# Mutating a minibinder against PilZ

The target was the pilus assembly protein PilZ from Sphingomonadaceae, possibly a single domain of it. Its binding site spanned strands, loops and a short helical stretch, mixing hydrophobic and charged side chains.

Target sequence: MTDQGSFTAWEMRPRGAARHKLFEPLAMRHAGVPLRAHMLDLSVSGALLHAERPPGIGDSVIIELQEFSAAAHVVWVRAKRFGVRFDVPLTETAVRAMLDDGGAGCA

Starting minibinder, 87 residues: SWLKEFLEENPELLKEYLEYSKSGGIPSQIKILMFIMRYVDDYNEMKKLKSFVKEFKKEKGIKDKEQIQELEDMEDVLEDEIEEQAA

Modelled complex:
């Protein structure tokens, strides 16, 4: 993880002092079946998600964003939360567009 | 209400909400609640938000299944975060 945003950004955004998290509805597919989820955090390498019934560790999922799809696999599950790692990392530009626009757009 | 007071006490969040809300498409109060989910991180405020969402579902008689599920997802996420801080 050579991305500056993985650790340093979290240290500079103290919790409870106007720090914010994501809560973005998104569509996912797991084994070809739609899965309703919300994105709670995002980086170039992966995402933190919530779903009523998370996929299993190691499962492949497709995250359907407004203009493109991202393939990922589940790396951990805890209760209704799960973390995924993107098979191909997103660009910094794509991540910033998602965070700034709340829904993505062209770079 | 708690929602109005929260936004009045956090004017920077109100500014960010106005930019967030430009996208449209979701009833405005559900969109406000989705926006506030991004900023409420205090244990007591999360409990108040969760209670507000629960009463909002009841008071508004919401029948749209997607809107009901959205509000329930908010409650689920808040409950998990509250339990983590309480432990």
């Amino acid at each position: 993880m050579t991305d500056q945003g993985s650790f340093t950004a979290w240290e500079m955004r103290p919790r409870g002092a106007a720090r914010h998290k994501l809560f973005e509805p998104l569509a996912m597919r797991h084994a070809g079946v739609p899965l309703r989820a919300h994105m709670l955090d995002l980086s170039v390498s992966g995402a933190l998600l919530h779903a009523e019934r998370p996929p299993g560790i190691g499962d492949s999922v497709i995250i359907e964003l407004q203009e493109f799809s991202a393939a990922a696999h589940v790396v951990w599950v805890r209760a209704k939360r799960f973390g995924v790692r993107f098979d191909v990392p997103l660009t910094e530009t794509a991540v910033r567009a998602m965070l700034d626009d709340g829904g993505a757009g062209c770079a | 209400s708690w929602l109005k007071e929260f936004l009045e006490e956090n004017p920077e969040l109100l500014k960010e909400y106005l930019e967030y809300s430009k996208s449209g498409g979701i009833p405005s109060q559900i969109k406000i609640l989705m926006f506030i989910m991004r900023y409420v991180d205090d244990y007591n405020e999360m409990k108040k938000l969760k209670s507000f969402v629960k009463e909002f579902k009841k008071e508004k008689g919401i029948k749209d299944k997607e809107q009901i599920q959205e509000l329930e997802d908010m409650e689920d996420v808040l409950e998990d975060e509250i339990e983590e801080q309480a432990a």

All structures and binding effects here came from calculation, not experiment. The binder approached mainly through helices 3 and 5, near the target's Lys21, Phe23, Arg36 and His38. Each candidate was made from and compared with the best design so far, called the reference. Residues below belong to the binder unless assigned to the target.

## Candidate 1

With p.Gln69Asn/p.Ala87Gln, predicted affinity was higher, and this became the reference. The shorter amide at 69 in helix 5 still lay against target Arg36, while terminal residue 87 had no lasting contact before or after. The binder shifted, gaining a hydrogen bond from Met37 to target Lys21 but losing Glu70's salt bridge to target Arg36. These contacts offered no clear explanation.

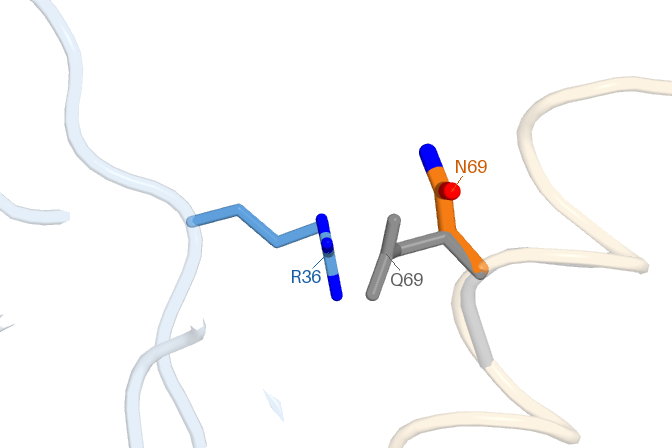
Here p.Gln69Asn is shown beside target Arg36, with the old binder overlaid on the new pose, the old side chain gray, the new orange and target residues blue. Dashes in these pictures mark polar contacts in a single prediction; some don't hold up in repeat predictions, and the text doesn't count them.

## Candidate 2

The pair p.Leu13Val/p.Arg38Trp was far less likely to bind, by the model, and was dropped. Position 13 stayed off the interface. In helix 3, Arg38 had rested against target Leu22; tryptophan also reached target Arg13, Arg19 and Phe23 as the pose moved. The bulky ring may have displaced the binder from a better arrangement.

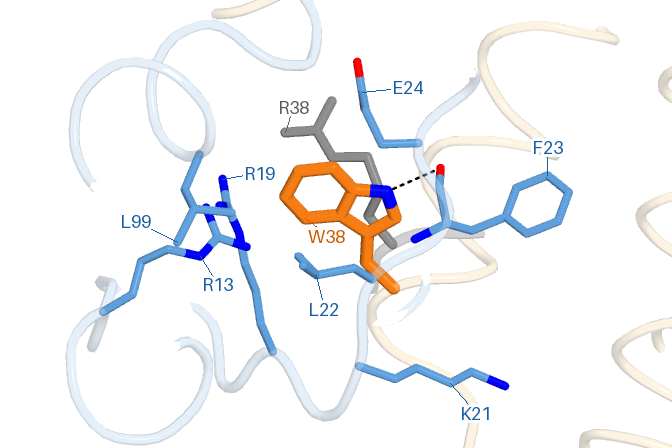
The p.Arg38Trp site is shown with target Arg13, Arg19, Leu22 and Phe23.

## Candidate 3

Introducing p.Met46Lys/p.Asp73Val raised predicted affinity, giving a new reference. Asp73 in helix 5 had bonded to target Arg36 and His38 but sat near the negative target Glu52. Valine removed that repulsion and nestled against target Phe23, His38 and His50, plausibly a better match for those rings.

In helix 4, Met46 had grazed target Lys21, and lysine put a like charge there. The pose shifted: Asp41 and Glu66 formed salt bridges to target Lys21 and Arg36, respectively, and Arg38 bonded to the target's Leu99 backbone. Neither mutation was tested alone.

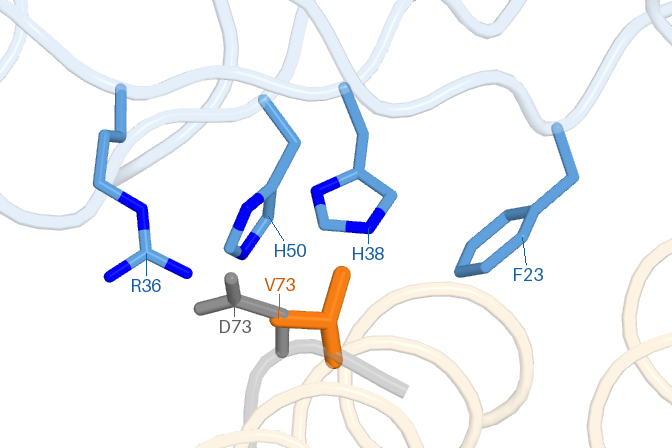
Target Phe23, Arg36, His38 and His50 surround p.Asp73Val.

## Candidate 4

Predicted affinity fell sharply with p.Met37Arg/p.Glu81Asp, so the reference stayed. Met37 had covered target Phe23, and Glu81 had paired with target Lys21. The model could not place this binder reliably, leaving its contacts unknown. A charge at the hydrophobic patch or a shorter acid could each have hurt.

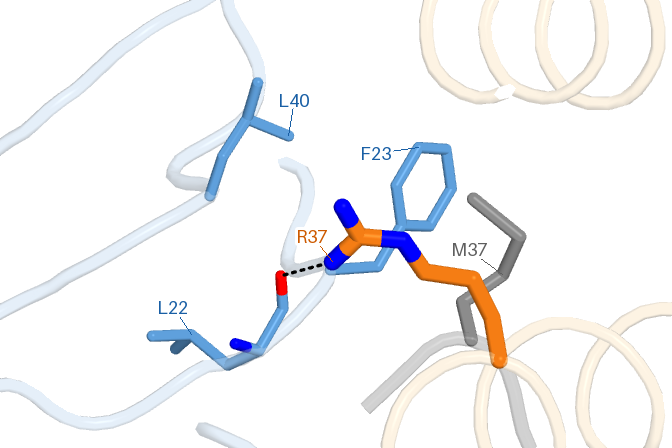
The view shows p.Met37Arg with target Leu22, Phe23 and Leu40.

## Candidate 5

The model rated p.Phe35Arg/p.Val73Ser less likely to bind, and it was set aside. Arg35 in helix 3 bonded to the backbone of target Gly102, which phenylalanine had only brushed. Small, polar Ser73, however, hardly reached the target rings that valine had covered, and Asp41 lost its salt bridge. Poorer packing may have outweighed the added hydrogen bond.

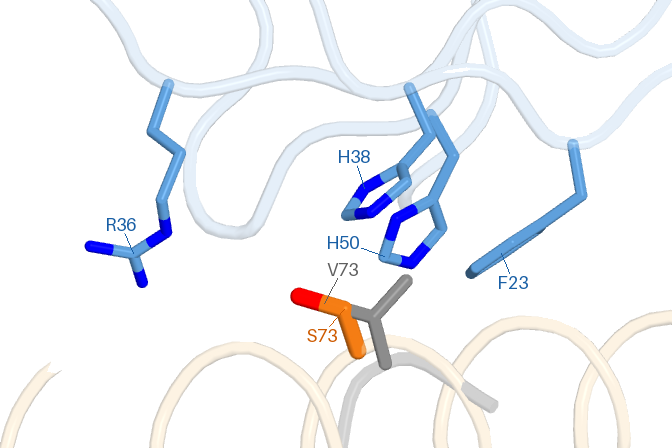
Here p.Val73Ser appears among target Phe23, Arg36, His38 and His50.

## Candidate 6

For p.Met37Leu/p.Val77Arg, predicted affinity was much lower, and both mutations were discarded. No dependable pose emerged. Met37 had contacted target Phe23, and Val77 in helix 5 had sat against target Phe23, Leu40 and His50. Leucine preserved hydrophobic character, making the long, charged arginine the likelier problem.

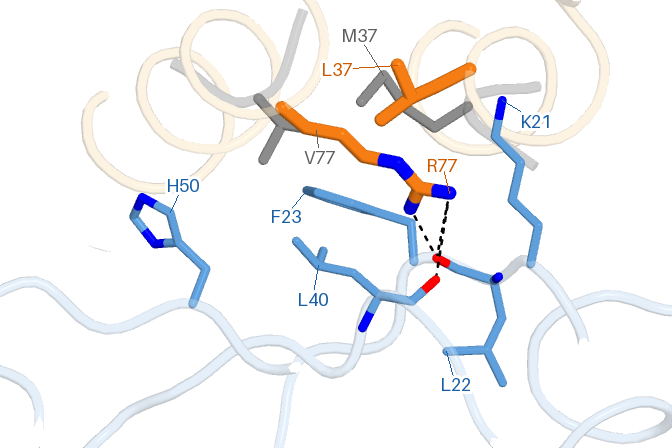
The mutations p.Met37Leu/p.Val77Arg are drawn with target Phe23, Leu40 and His50.

## Candidate 7

The combination p.Glu70Leu/p.Val73Phe was also far less likely to bind, by the model, and was not kept. Its placement was uncertain. Leucine could not reproduce Glu70's side-chain hydrogen bond to target His38, and phenylalanine may have overfilled valine's space among the target's rings.

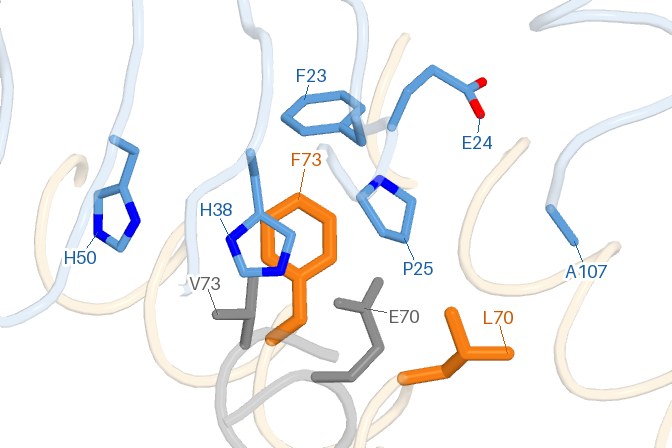
Target Phe23, His38 and His50 are shown around p.Glu70Leu/p.Val73Phe.

## Candidate 8

With p.Tyr20Asp/p.Arg38His/p.Glu84Leu, predicted affinity was lower, and the reference held. Position 20 remained out of contact, and position 84 only skimmed the target either way. His38 traded arginine's bond to the target's Leu99 backbone for bonds to target Phe23, Glu24 and Gly102. Meanwhile, Val40 and Asp41 both let go of target Lys21, which may have cost more than histidine supplied.

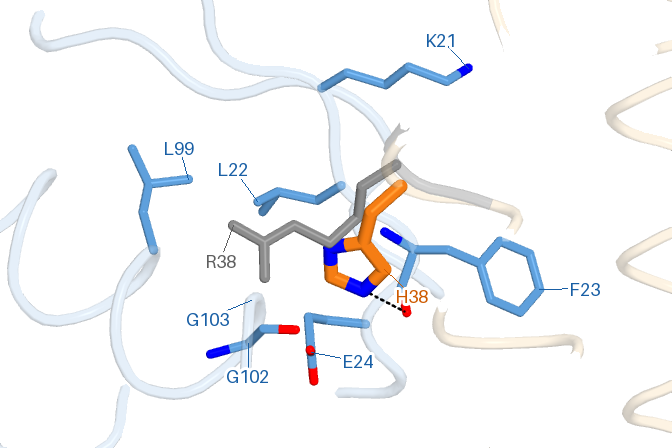
The p.Arg38His site is drawn with target Leu22, Phe23, Glu24, Leu99 and Gly102.

## Candidate 9

A large drop in predicted affinity followed p.Met34Val/p.Glu70Ser/p.Glu81Met, which was rejected. Val34 in helix 3 kept target Phe23 but lost methionine's reach to target Pro25. Ser70 gave up the hydrogen bond to target His38, and uncharged Met81 the salt bridge to target Lys21. The binder moved, and Arg38 and Val40 lost contacts too, so no single cause stood out.

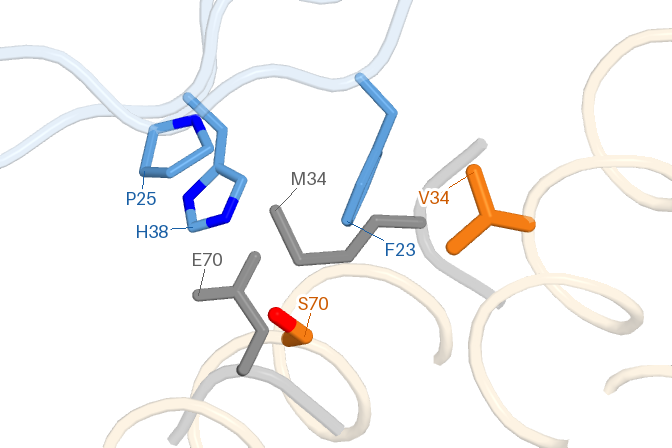
The view shows p.Met34Val/p.Glu70Ser beside target Phe23, Pro25 and His38.

## Candidate 10

By the model, p.Tyr20Phe/p.Glu70Ala was less likely to bind, and it went no further. Neither aromatic residue at 20 in helix 2 held the target. Alanine could not replace Glu70's hydrogen bond to target His38, and Arg38's bond to target Leu99 also disappeared. Removing the acid seemed the likelier cause.

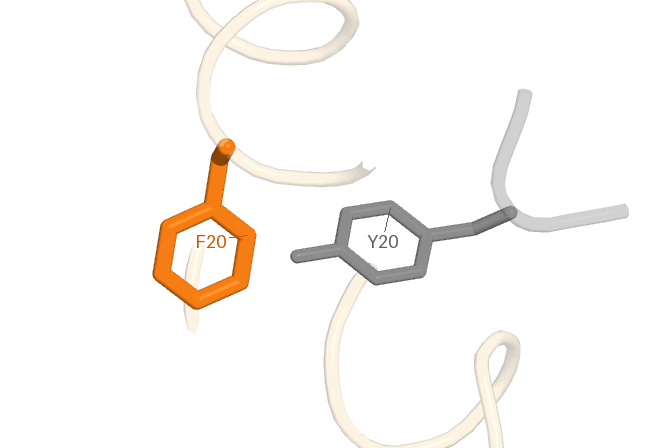
Here p.Tyr20Phe is shown with the old binder overlaid on the new pose and no target residue near enough to draw.

## Candidate 11

Predicted affinity rose with p.Asn10His/p.Ser23Glu/p.Glu70Asp, which became the reference. Positions 10 and 23 stayed clear of the target. Asp70 kept glutamate's hydrogen bond to target His38 and added a salt bridge to target Arg36. Asn69 now bonded to that arginine too, and Arg38 paired with target Glu24. The shorter acid probably fitted this polar network better, although it was not tested alone.

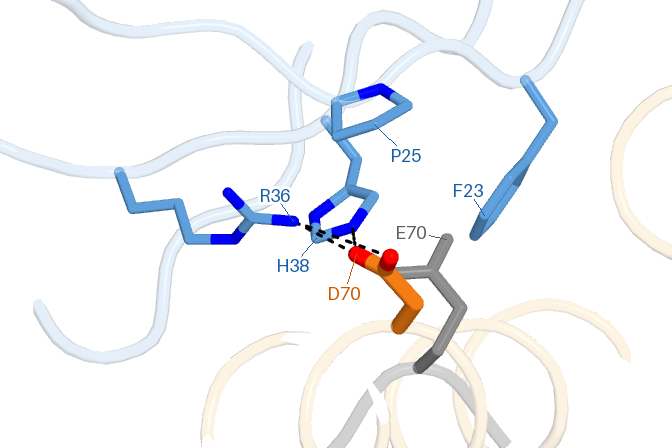
Target Phe23, Pro25, Arg36 and His38 are drawn around p.Glu70Asp.

## Candidate 12

The pair p.Glu66Asn/p.Asp76Glu left predicted affinity about the same, and the reference was retained. In helix 5, Asn66 still touched target Arg36 but lost the salt bridge. Glu76 kept aspartate's pairing with target Lys80 and gained a hydrogen bond to target His50, while approaching the like-charged target Glu52. Gains and losses may have cancelled.

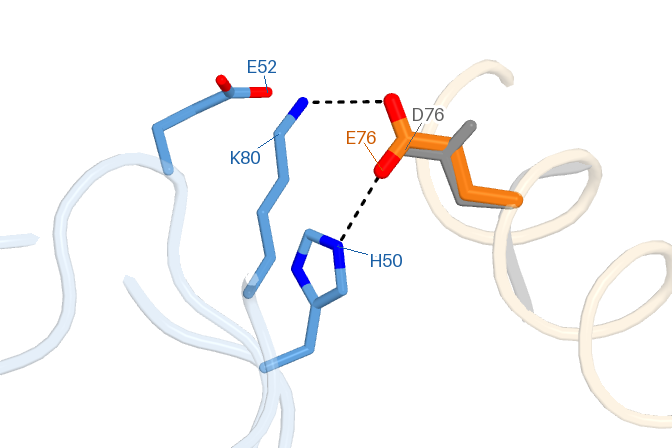
The view shows p.Asp76Glu with target His50, Glu52 and Lys80, the old binder overlaid on the new pose.

## Candidate 13

By the model, p.Glu66Asn/p.Asn69Asp was about as likely to bind as the reference, which stayed. Position 66 lost its salt bridge to target Arg36, while position 69 turned a hydrogen bond into one. The negative charge had moved one helical turn, apparently serving equally well there.

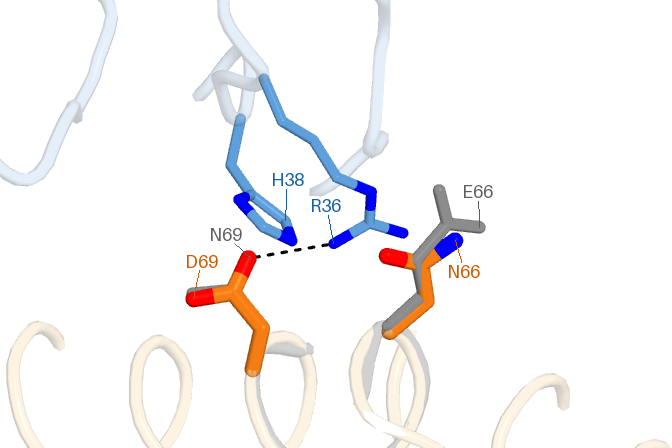
The mutations p.Glu66Asn/p.Asn69Asp appear beside target Arg36 and His38.

## Candidate 14

Predicted affinity hardly changed with p.Asp41Gln/p.Asp80Glu, and neither mutation was adopted. Gln41, in the loop after helix 3, lost aspartate's salt bridge to target Lys21. Glu80 kept the pairing with target Arg81 and lay more closely against it. The bridge from 41 was perhaps dispensable, or its loss was offset.

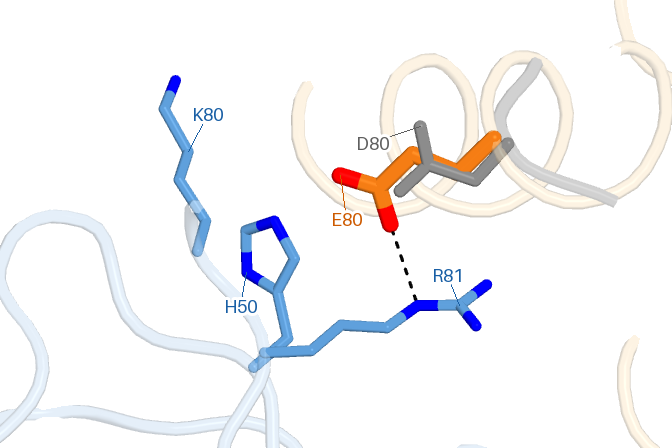
Here p.Asp80Glu is drawn with target His50, Lys80 and Arg81.

## Candidate 15

The model found p.Lys31Leu/p.Met34Glu/p.Asp70Pro much less likely to bind, so it was dropped. Its pose could not be trusted. Lys31 had made no lasting contact, but Glu34 replaced the hydrophobic partner of target Phe23 and Pro25 with a charge. Proline removed the acid serving target Arg36 and His38 and may have distorted helix 5.

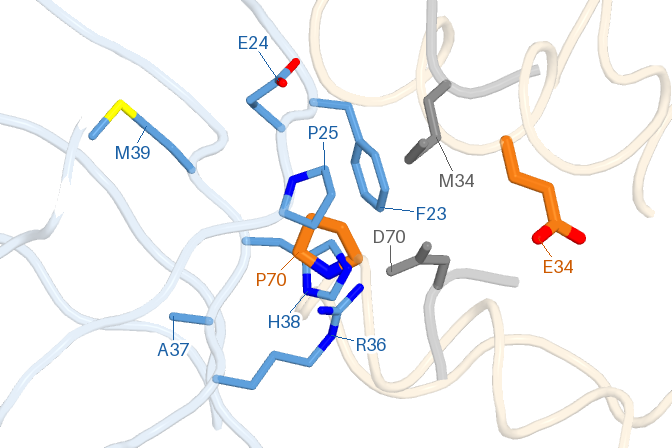
The variant is overlaid on the earlier pose, showing p.Met34Glu/p.Asp70Pro with target Phe23, Pro25, Arg36 and His38.

## Candidate 16

With p.Met34Val/p.Asp41Glu, predicted affinity was lower, and the reference stood. Valine again contacted target Phe23 but not Pro25, and Glu41 lost the bridge to target Lys21. Since candidate 14 had tolerated losing that bridge, the shortened side chain at 34 was the more plausible cause.

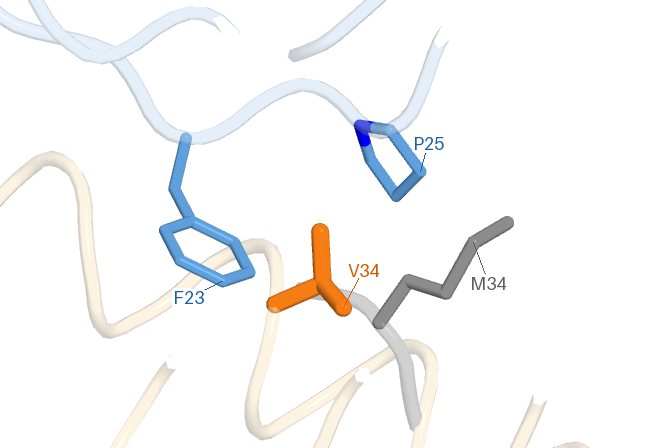
Target Phe23 and Pro25 are shown next to p.Met34Val.

## Candidate 17

Combining p.Glu19Ala/p.Glu66Asn/p.Asn69Asp gave essentially unchanged predicted affinity and no new reference. Asp69 again took over the salt bridge to target Arg36, with which Asn66 now made a backbone hydrogen bond. Comparison with candidate 13 suggested that position 19, away from the interface, mattered little.

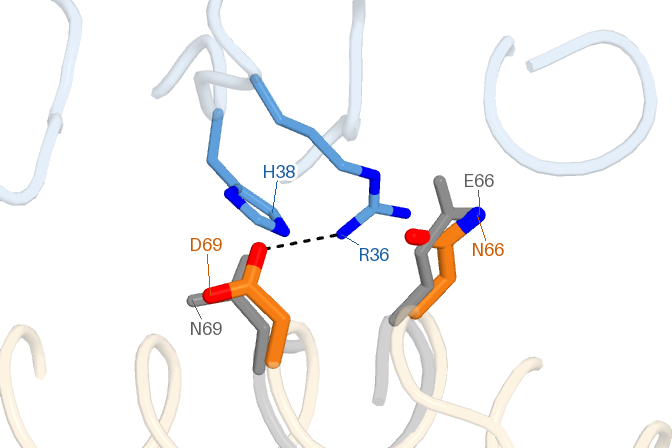
The view shows p.Glu66Asn/p.Asn69Asp with target Arg36 and His38.

## Candidate 18

Predicted affinity was far lower for p.Arg38Leu/p.Asp76Gln, which was discarded. Leu38 touched target Lys21 and Leu22 but could not make arginine's bonds to target Glu24 and Leu99. Gln76 exchanged the salt bridge to target Lys80 for a hydrogen bond to target His50. The pose shifted, detaching Val40 from target Lys21 and breaking Glu84's bridge to target Arg81. Either lost charge could have contributed.

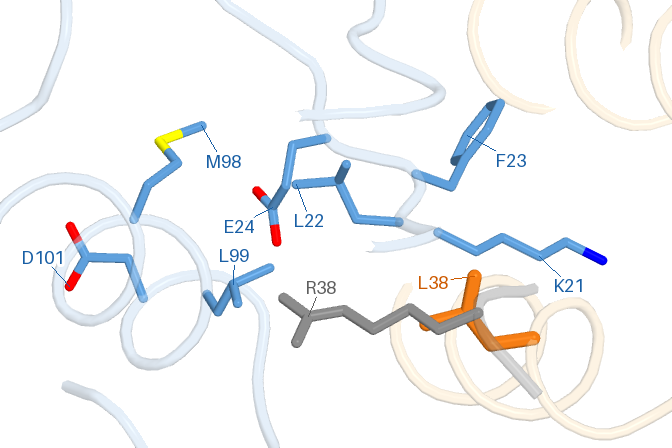
The p.Arg38Leu site is drawn with target Lys21, Leu22, Glu24 and Leu99.

## The final design and what the target favors

Candidate 11 was the best overall, with a confidently modelled interface and far higher predicted affinity than the start. It carried p.Asn10His/p.Ser23Glu/p.Met46Lys/p.Gln69Asn/p.Glu70Asp/p.Asp73Val/p.Ala87Gln.

Final sequence: SWLKEFLEEHPELLKEYLEYSKEGGIPSQIKILMFIMRYVDDYNEKKKLKSFVKEFKKEKGIKDKEQINDLEVMEDVLEDEIEEQAQ

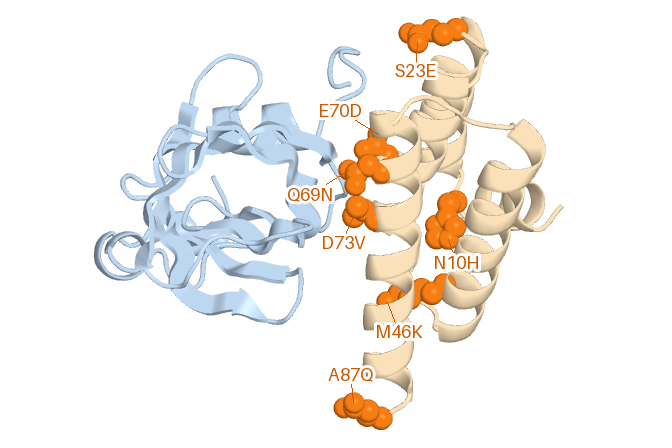
The final complex is shown with the target pale blue, the binder pale orange and side chains differing from the start as orange spheres.

Because mutations came in groups, preferences at individual positions remained inferences. The predictions favored a hydrophobic center: Met34, Met37, Val73 and Met74 around target Phe23, with Met34 long enough to reach target Pro25 and Val77 against target Leu40. At 73, valine appeared to offer the useful size, between serine and phenylalanine.

Around that center, they favored complementary charges. These were aspartate at 70 for target Arg36 and His38, another acid at 66 or 69, and acids at 76, 80, 81 and 84 facing the target's lysines and arginines. Arginine suited position 38, reaching target Glu24 and the Leu99 backbone, while the neighboring Val40 backbone held target Lys21.

The changes to avoid, by these predictions, were charges at 34, 37 or 77, a shortened side chain at 34, loss of the acid at 70, and replacement of Arg38, even by a residue that touched more of the target.